The target is the saposin B-type domain of cyprosin from Cynara cardunculus.

Target sequence: VMSQQCKSLVDQYGKSMIEMLLSEEQPEKICSQMKLCSFDGSHDTSMIIESVVDKSKGKSSGLPMRCVPCARWVVWMQNQIRQNETEENIINYVDKLCERLPSP

Starting binder sequence: PSIEELIRIQNRLADELAELLERKPAEGKISEADFDAYDLLGPIYQLDHKHHAEAYKRTSDPGKKRRHREKAAEITRNQRELIEEVERQ

Structure prediction before any mutation:
């Protein structure tokens, strides 16, 4: 059940995130634009991205913890784009990750 | 539960999941280089939930509003199951 839901949602939302990365050069904006890091403060979400890249800088920025997994995904995808040019290959890899989820 | 209550619950569960994933042991199960399905599924559930919550507010048809609220509730239950699965790991 989780595996099937994962694949469907990856196909639905993953392309949108990749297209945002291709058109936007600031990964921290992507999580805010998708409303995963939406908050009322004027906090700098770039600190969350930096904490994902360099764990030694993982001090709290006052942002919700739910922003961290999105930042990790964005950083990972950005690295894949730099190493793998095709959007389809990135989606296929993520779909295969979905197969690692428990299935009844 | 109202759509506003579902949004609050989903946000709390998303925070809980993120905290669990960051607290995993330094035994090398999840290194900074690794990205697995648990890291992936949390943000995806958040996106799907927000999609339906916004559709609920945007739609005027009572039948469609009910279906969107039901989907949001389903996603919230799925997030709770994901948290429980991560805790079992």
């Amino acid at each position: 059940v989780m595996s099937q839901q994962c694949k469907s949602l990856v196909d639905q939302y993953g392309k949108s995130m990749i297209e945002m990365l291709l058109s936007e050069e600031q990964p921290e904006k992507i999580c805010s634009q998708m409303k995963l890091c939406s908050f009322d403060g004027s906090h700098d979400t770039s600190m969350i991205i930096e904490s994902v890249v360099d764990k030694s800088k993982g001090k709290s920025s006052g942002l919700p913890m739910r922003c961290v997994p999105c930042a990790r995904w964005v950083v990972w995808m950005q690295n894949q784009i730099r190493q793998n040019e095709t959007e389809e290959n990135i989606i296929n890899y993520v779909d295969k990750l979905c197969e690692r989820l428990p299935s009844p | 539960p109202s759509i506003e209550e579902l949004i609050r619950i989903q946000n709390r569960l998303a925070d809980e999941l993120a905290e669990l994933l960051e607290r995993k042991p330094a035994e090398g199960k999840i290194s900074e280089a690794d990205f697995d399905a648990y890291d992936l599924l949390g943000p995806i559930y958040q996106l799907d939930h927000k999609h339906h919550a916004e559709a609920y507010k945007r739609t005027s048809d009572p039948g469609k509003k009910r279906r969107h609220r039901e989907k949001a509730a389903e996603i919230t239950r799925n997030q709770r199951e994901l948290i429980e699965e991560v805790e079992r790991q």

Nothing here is measured: every structure and outcome comes from a computational prediction.

Q: What does N11E + D39N + P43V do to the starting binder?

A: Predicted binding is reduced, so the start remains the incumbent. On binder helix 1, Glu11 gives up the contact Asn11 makes with target Arg66. On helix 2, Asn39 trades a salt bridge to target Arg72 for packing there and on Trp73, plus a backbone hydrogen bond. Val43 touches only target Pro69, whereas proline also reaches Cys70 and Trp73. The binder docks differently, and no single edit can be blamed.

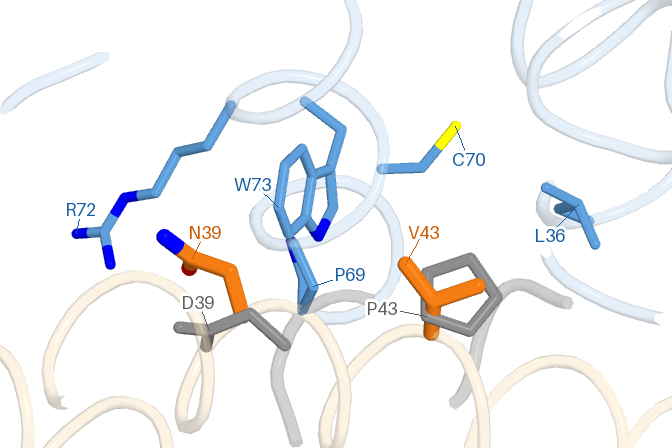
P43V and D39N near target Pro69, Cys70, Arg72 and Trp73, with old side chains in gray, new ones in orange and target residues in blue. Throughout, dashed lines are the polar contacts of just the one model drawn; the discussion ignores those that don't recur across predictions.

Q: How does F35V, on helix 2, fare?

A: It is predicted to be harmless, and the incumbent stays. Phe35 lies against target Trp73, Trp76 and Leu97, while valine keeps both tryptophans and exchanges Leu97 for Arg72. A smaller nonpolar side chain appears sufficient here.

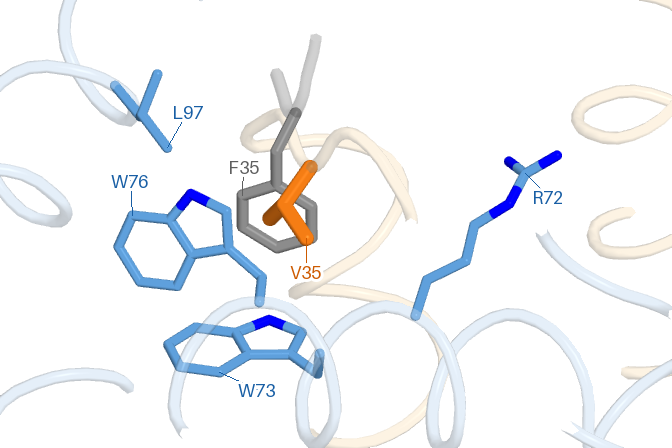
F35V beside target Arg72, Trp73, Trp76 and Leu97.

Q: What about D15I + L40N + H51F?

A: This design is far inferior by the score and is dropped. In the incumbent, Asp15 on helix 1 forms a salt bridge with target Arg66 and hydrogen bonds to the nearby backbone. On helix 2, Leu40 nestles against target Val10, Trp73 and Val94, while His51 only grazes Tyr13. The edited binder cannot be placed reliably, so its contacts are unknown. Losing a charge pair and putting an amide in a greasy patch are both plausible costs.

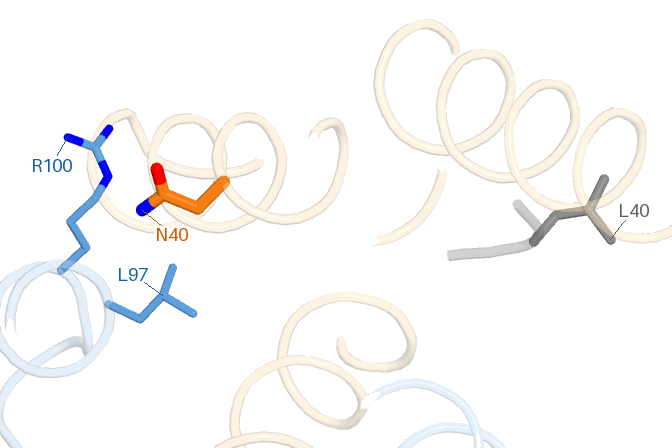
L40N near target Leu97 and Arg100, with the old binder laid onto the new pose.

Q: Does the added bulk of A37W, on helix 2, matter?

A: Predicted binding is essentially unchanged, and the edit is not kept. Alanine touches target Leu101, and tryptophan extends to Leu97, Arg100 and Pro102 as well. Meanwhile, binder Tyr38 loses Leu101. Covering more surface does not automatically make a better design.

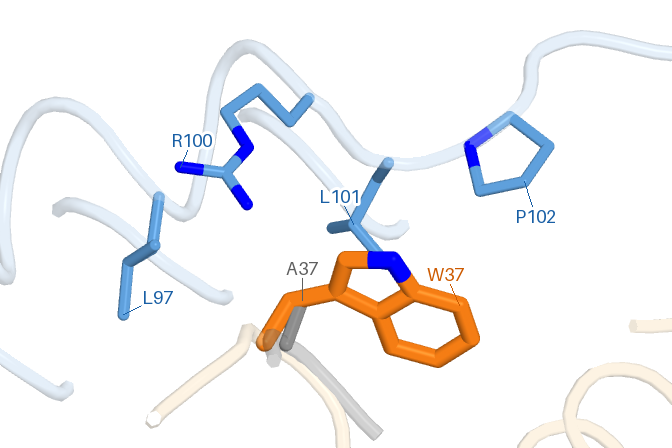
A37W with target Leu97, Arg100, Leu101 and Pro102.

Q: What happens with A14T, on helix 1?

A: The design is about level by the score, so alanine stays. Both side chains rest against target Arg66, and threonine's hydroxyl finds no hydrogen bond partner on the target.

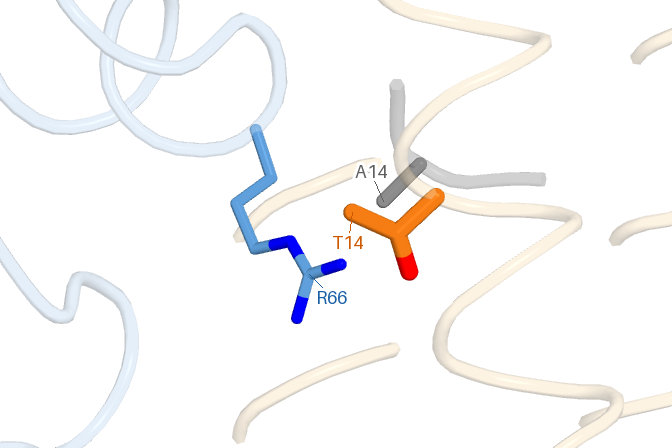
A14T next to target Arg66.

Q: And a branched side chain at position 37, with A37I?

A: This too is predicted to be harmless, and it is not carried forward. Isoleucine meets target Cys6, Leu97 and Cys98 in place of Leu101, while binder Leu40 loses target Val10 and Val94. Gains and losses may simply cancel.

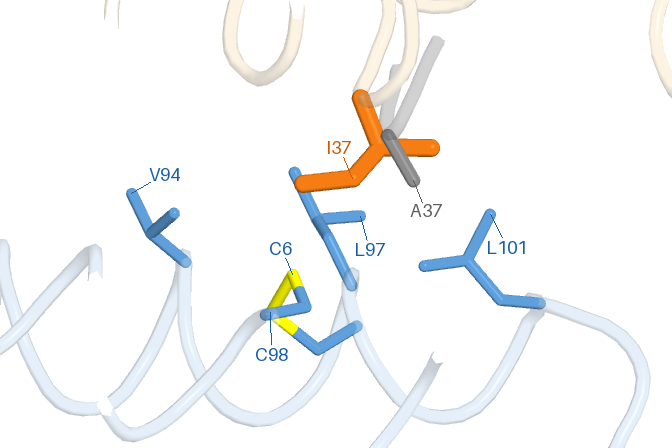
A37I among target Cys6, Val94, Leu97, Cys98 and Leu101.

Q: What is the effect of P43F, within helix 2?

A: Predicted binding is greatly improved, and this design becomes the incumbent. Phenylalanine keeps proline's contacts with target Pro69, Cys70 and Trp73 and adds Met17 and Leu36. The ring probably fills a hydrophobic pocket that neither proline nor the earlier valine spans. Removing a proline may also steady the helix, although the design containing Val43 shows no net benefit.

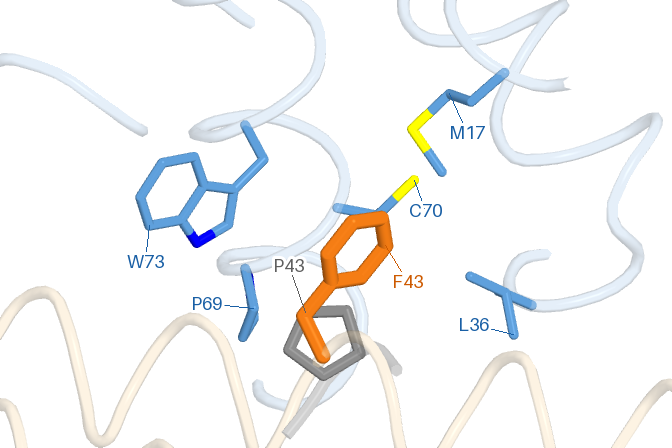
P43F with target Met17, Leu36, Pro69, Cys70 and Trp73.

Q: How does I44L, one position along, compare?

A: It is inferior by the score, so isoleucine stays. Ile44 touches target Leu9, Val10 and Tyr13, whereas leucine touches Cys6 and Leu9. Farther off, binder Asp15 loses its salt bridge and hydrogen bond to target Arg66. The two side chains are the same size, so their branching may affect how the binder seats in this design.

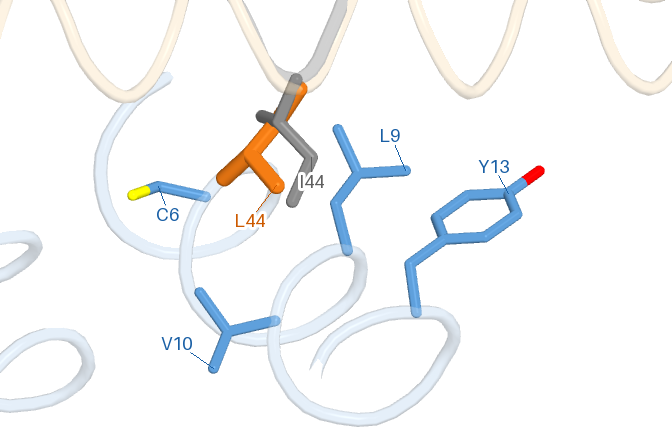
I44L beside target Cys6, Leu9, Val10 and Tyr13.

Q: What comes of L47V, a helical turn beyond Phe43?

A: The edit is predicted to be helpful and joins the incumbent. Leucine contacts target Met17, Met34 and Leu36, while the shorter valine rests on Tyr13. Since binder Phe43 also reaches Met17 and Leu36, trimming its neighbor may relieve crowding around the ring.

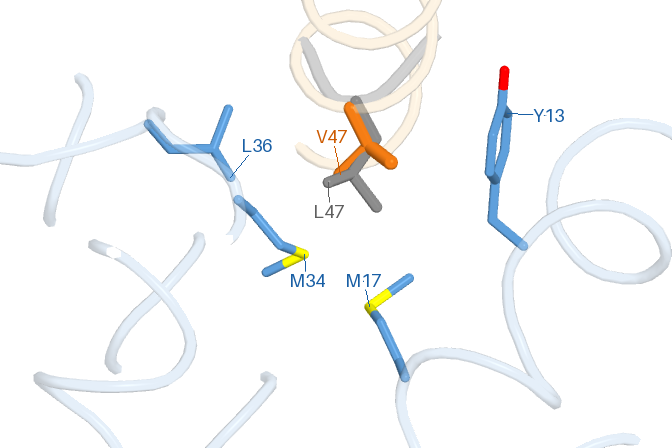
L47V with target Tyr13, Met17, Met34 and Leu36.

Q: Where does P25L + A33E + I44L land?

A: It is slightly superior by the score, and all three edits enter the incumbent. On helix 1, Leu25 reaches target Lys55, where proline has no lasting contact. On helix 2, Glu33 leans on target Arg100 as alanine does, and Leu44 keeps Leu9 but loses Tyr13. Binder Glu32 also gains a salt bridge to Lys55. The new contacts around that lysine may offset a cost from I44L, or Val47 may make leucine more acceptable. This design cannot separate the possibilities.

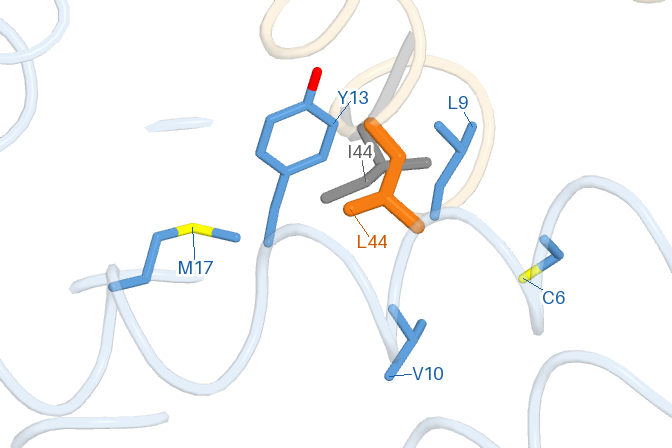
I44L near target Cys6, Leu9, Val10, Tyr13 and Met17.

Q: Does removing a helix 1 charge with E22N make a difference?

A: Predicted binding is about the same, and Glu22 stays. Glutamate forms a salt bridge with target Arg72, hydrogen bonds to the Gly58 backbone and touches Lys55 and Met65. Asparagine merely brushes Met65. Those interactions seem to add little, perhaps because water competes for them.

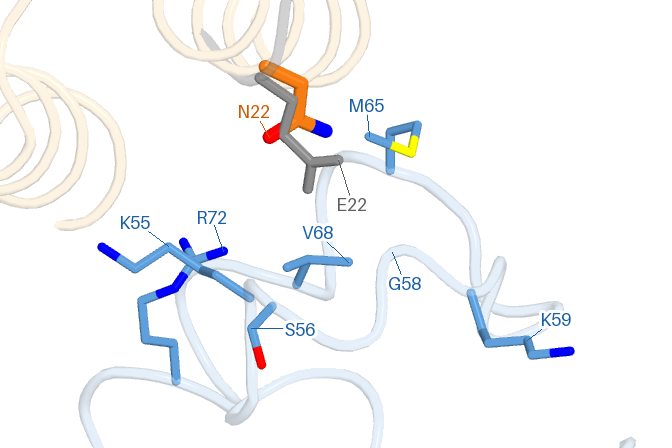
E22N with target Lys55, Gly58, Met65 and Arg72.

Q: What does E85W do, over on helix 3?

A: It makes no real difference by the score and is set aside. Tryptophan touches target Met2 and Pro102 just as glutamate does, so the large ring finds no new partner.

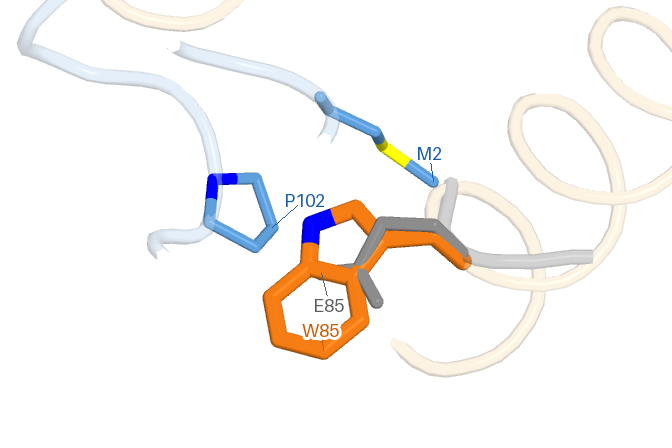
E85W beside target Met2 and Pro102.

Q: How do the shorter residues of E19G + E22N + K50S perform?

A: Together they are predicted to be harmless, and the incumbent stands. On helix 1, Gly19 loses target Lys59 and scarcely meets Met65, while Asn22 makes no persistent contact. On helix 2, Ser50 hydrogen bonds to the target's Met34 backbone, replacing lysine's contacts with Lys35 and Leu36. Salt bridges from binder Glu32 and Glu54 also disappear, suggesting that these charged contacts are dispensable or readily compensated.

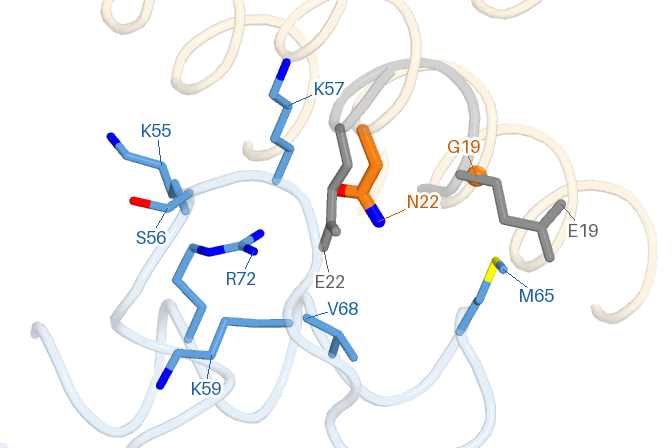
E22N and E19G near target Lys55, Lys59, Met65 and Arg72.

Q: What is the result of E22Y + D39Q + N78Q, an edit on each helix?

A: Predicted binding holds roughly steady, and none is kept. Tyr22 replaces glutamate's polar bonds with packing along target Lys55, Gly58, Lys59, Met65 and Val68. Gln39 loses aspartate's salt bridge but hydrogen bonds to both target Arg72 and Trp73. Gln78, like asparagine, only skims target Gln5. In this combination, at least, position 39 can do without a charge.

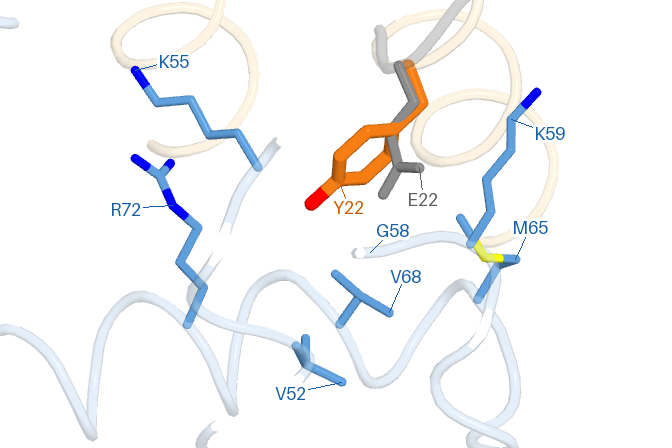
E22Y with target Lys55, Gly58, Lys59, Met65 and Val68.

Q: What if F35D exchanges a helix 2 ring for an acid?

A: The edit is predicted to be harmful and is rejected. In the incumbent, Phe35 lies against target Lys55 and Arg72. Aspartate forms salt bridges with both, yet binder Ala18 and Glu22 lose contacts. Given that valine is tolerated in the starting binder, nonpolar packing may be worth more here than charge pairing. Another acid may also be unwelcome in an already acidic stretch of the binder.

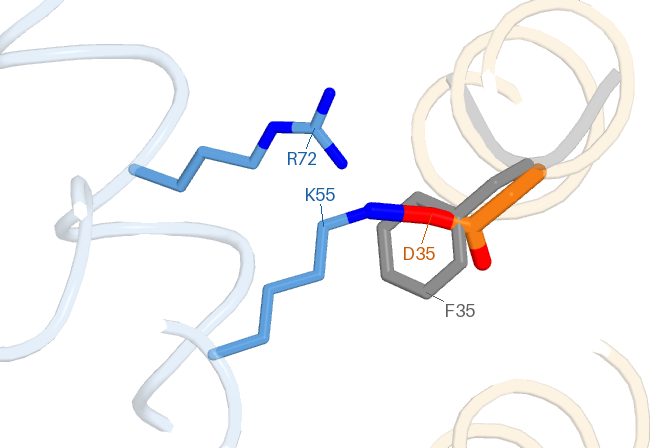
F35D beside target Lys55 and Arg72.

Q: And the reverse exchange a turn along, D39F?

A: Predicted binding is reduced, so Asp39 stays. Aspartate touches target Pro69, forms a salt bridge with Arg72 and hydrogen bonds to Trp73. Phenylalanine sits against Pro69, Cys70 and Trp73 but can make neither polar bond. Binder Asn11, Ala14 and Asp15 also lose interactions with target Arg66, suggesting that helix 1 shifts.

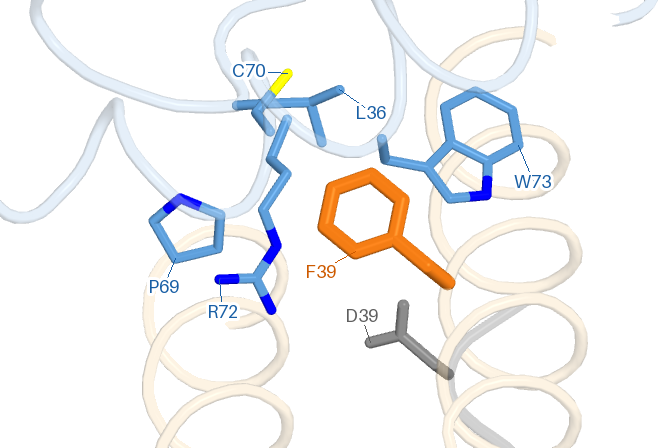
D39F with target Leu36, Pro69, Cys70, Arg72 and Trp73.

Q: How does a polar ring do there, with D39H?

A: By the score it is far inferior, and the incumbent is retained. Histidine rests against target Val68, Pro69 and Arg72, without the salt bridge or the bond to Trp73. Polarity alone seems insufficient: the side chain probably needs to bond with both partners, as aspartate and glutamine do. The contacts do not explain why histidine fares worse than phenylalanine.

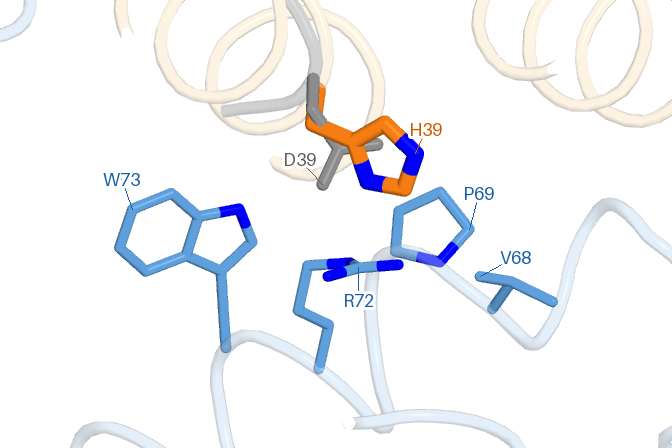
D39H near target Val68, Pro69, Arg72 and Trp73.

The best design overall carries P25L + A33E + P43F + I44L + L47V. It is far superior to the start by the score, and its interface is predicted with confidence.

Final binder sequence: PSIEELIRIQNRLADELAELLERKLAEGKISEEDFDAYDLLGFLYQVDHKHHAEAYKRTSDPGKKRRHREKAAEITRNQRELIEEVERQ

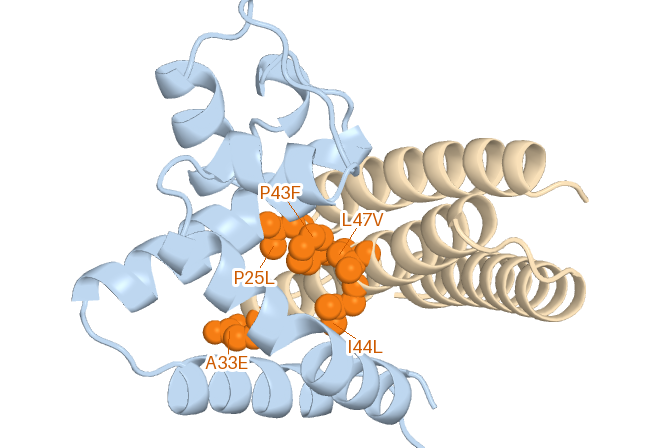
The whole final complex, with the target in pale blue, the binder in pale orange and the side chains that differ from the start as orange spheres.

Against this target, the predictions favor a hydrophobic face on binder helix 2. Its clearest feature is phenylalanine at 43, reaching target Met17, Leu36, Pro69, Cys70 and Trp73, with a compact valine nearby at 47. Binder Leu40, Leu41 and an aliphatic residue at 44 extend that face. Isoleucine is preferred at 44 in the only direct comparison, although the best design carries leucine.

Around this core, the predictions favor a nonpolar side chain at 35 and, at 39, one that bonds with both target Arg72 and Trp73. Binder Asp15, paired with target Arg66, and Leu40 look worth preserving, though they are only changed together. Likewise, Leu25 and Glu33 are supported only as part of a group. Avoid phenylalanine or histidine at 39 and aspartate at 35, and expect little predicted gain from extra bulk at 14, 37 or 85, or from reworking the charged residues at 19, 22 and 50.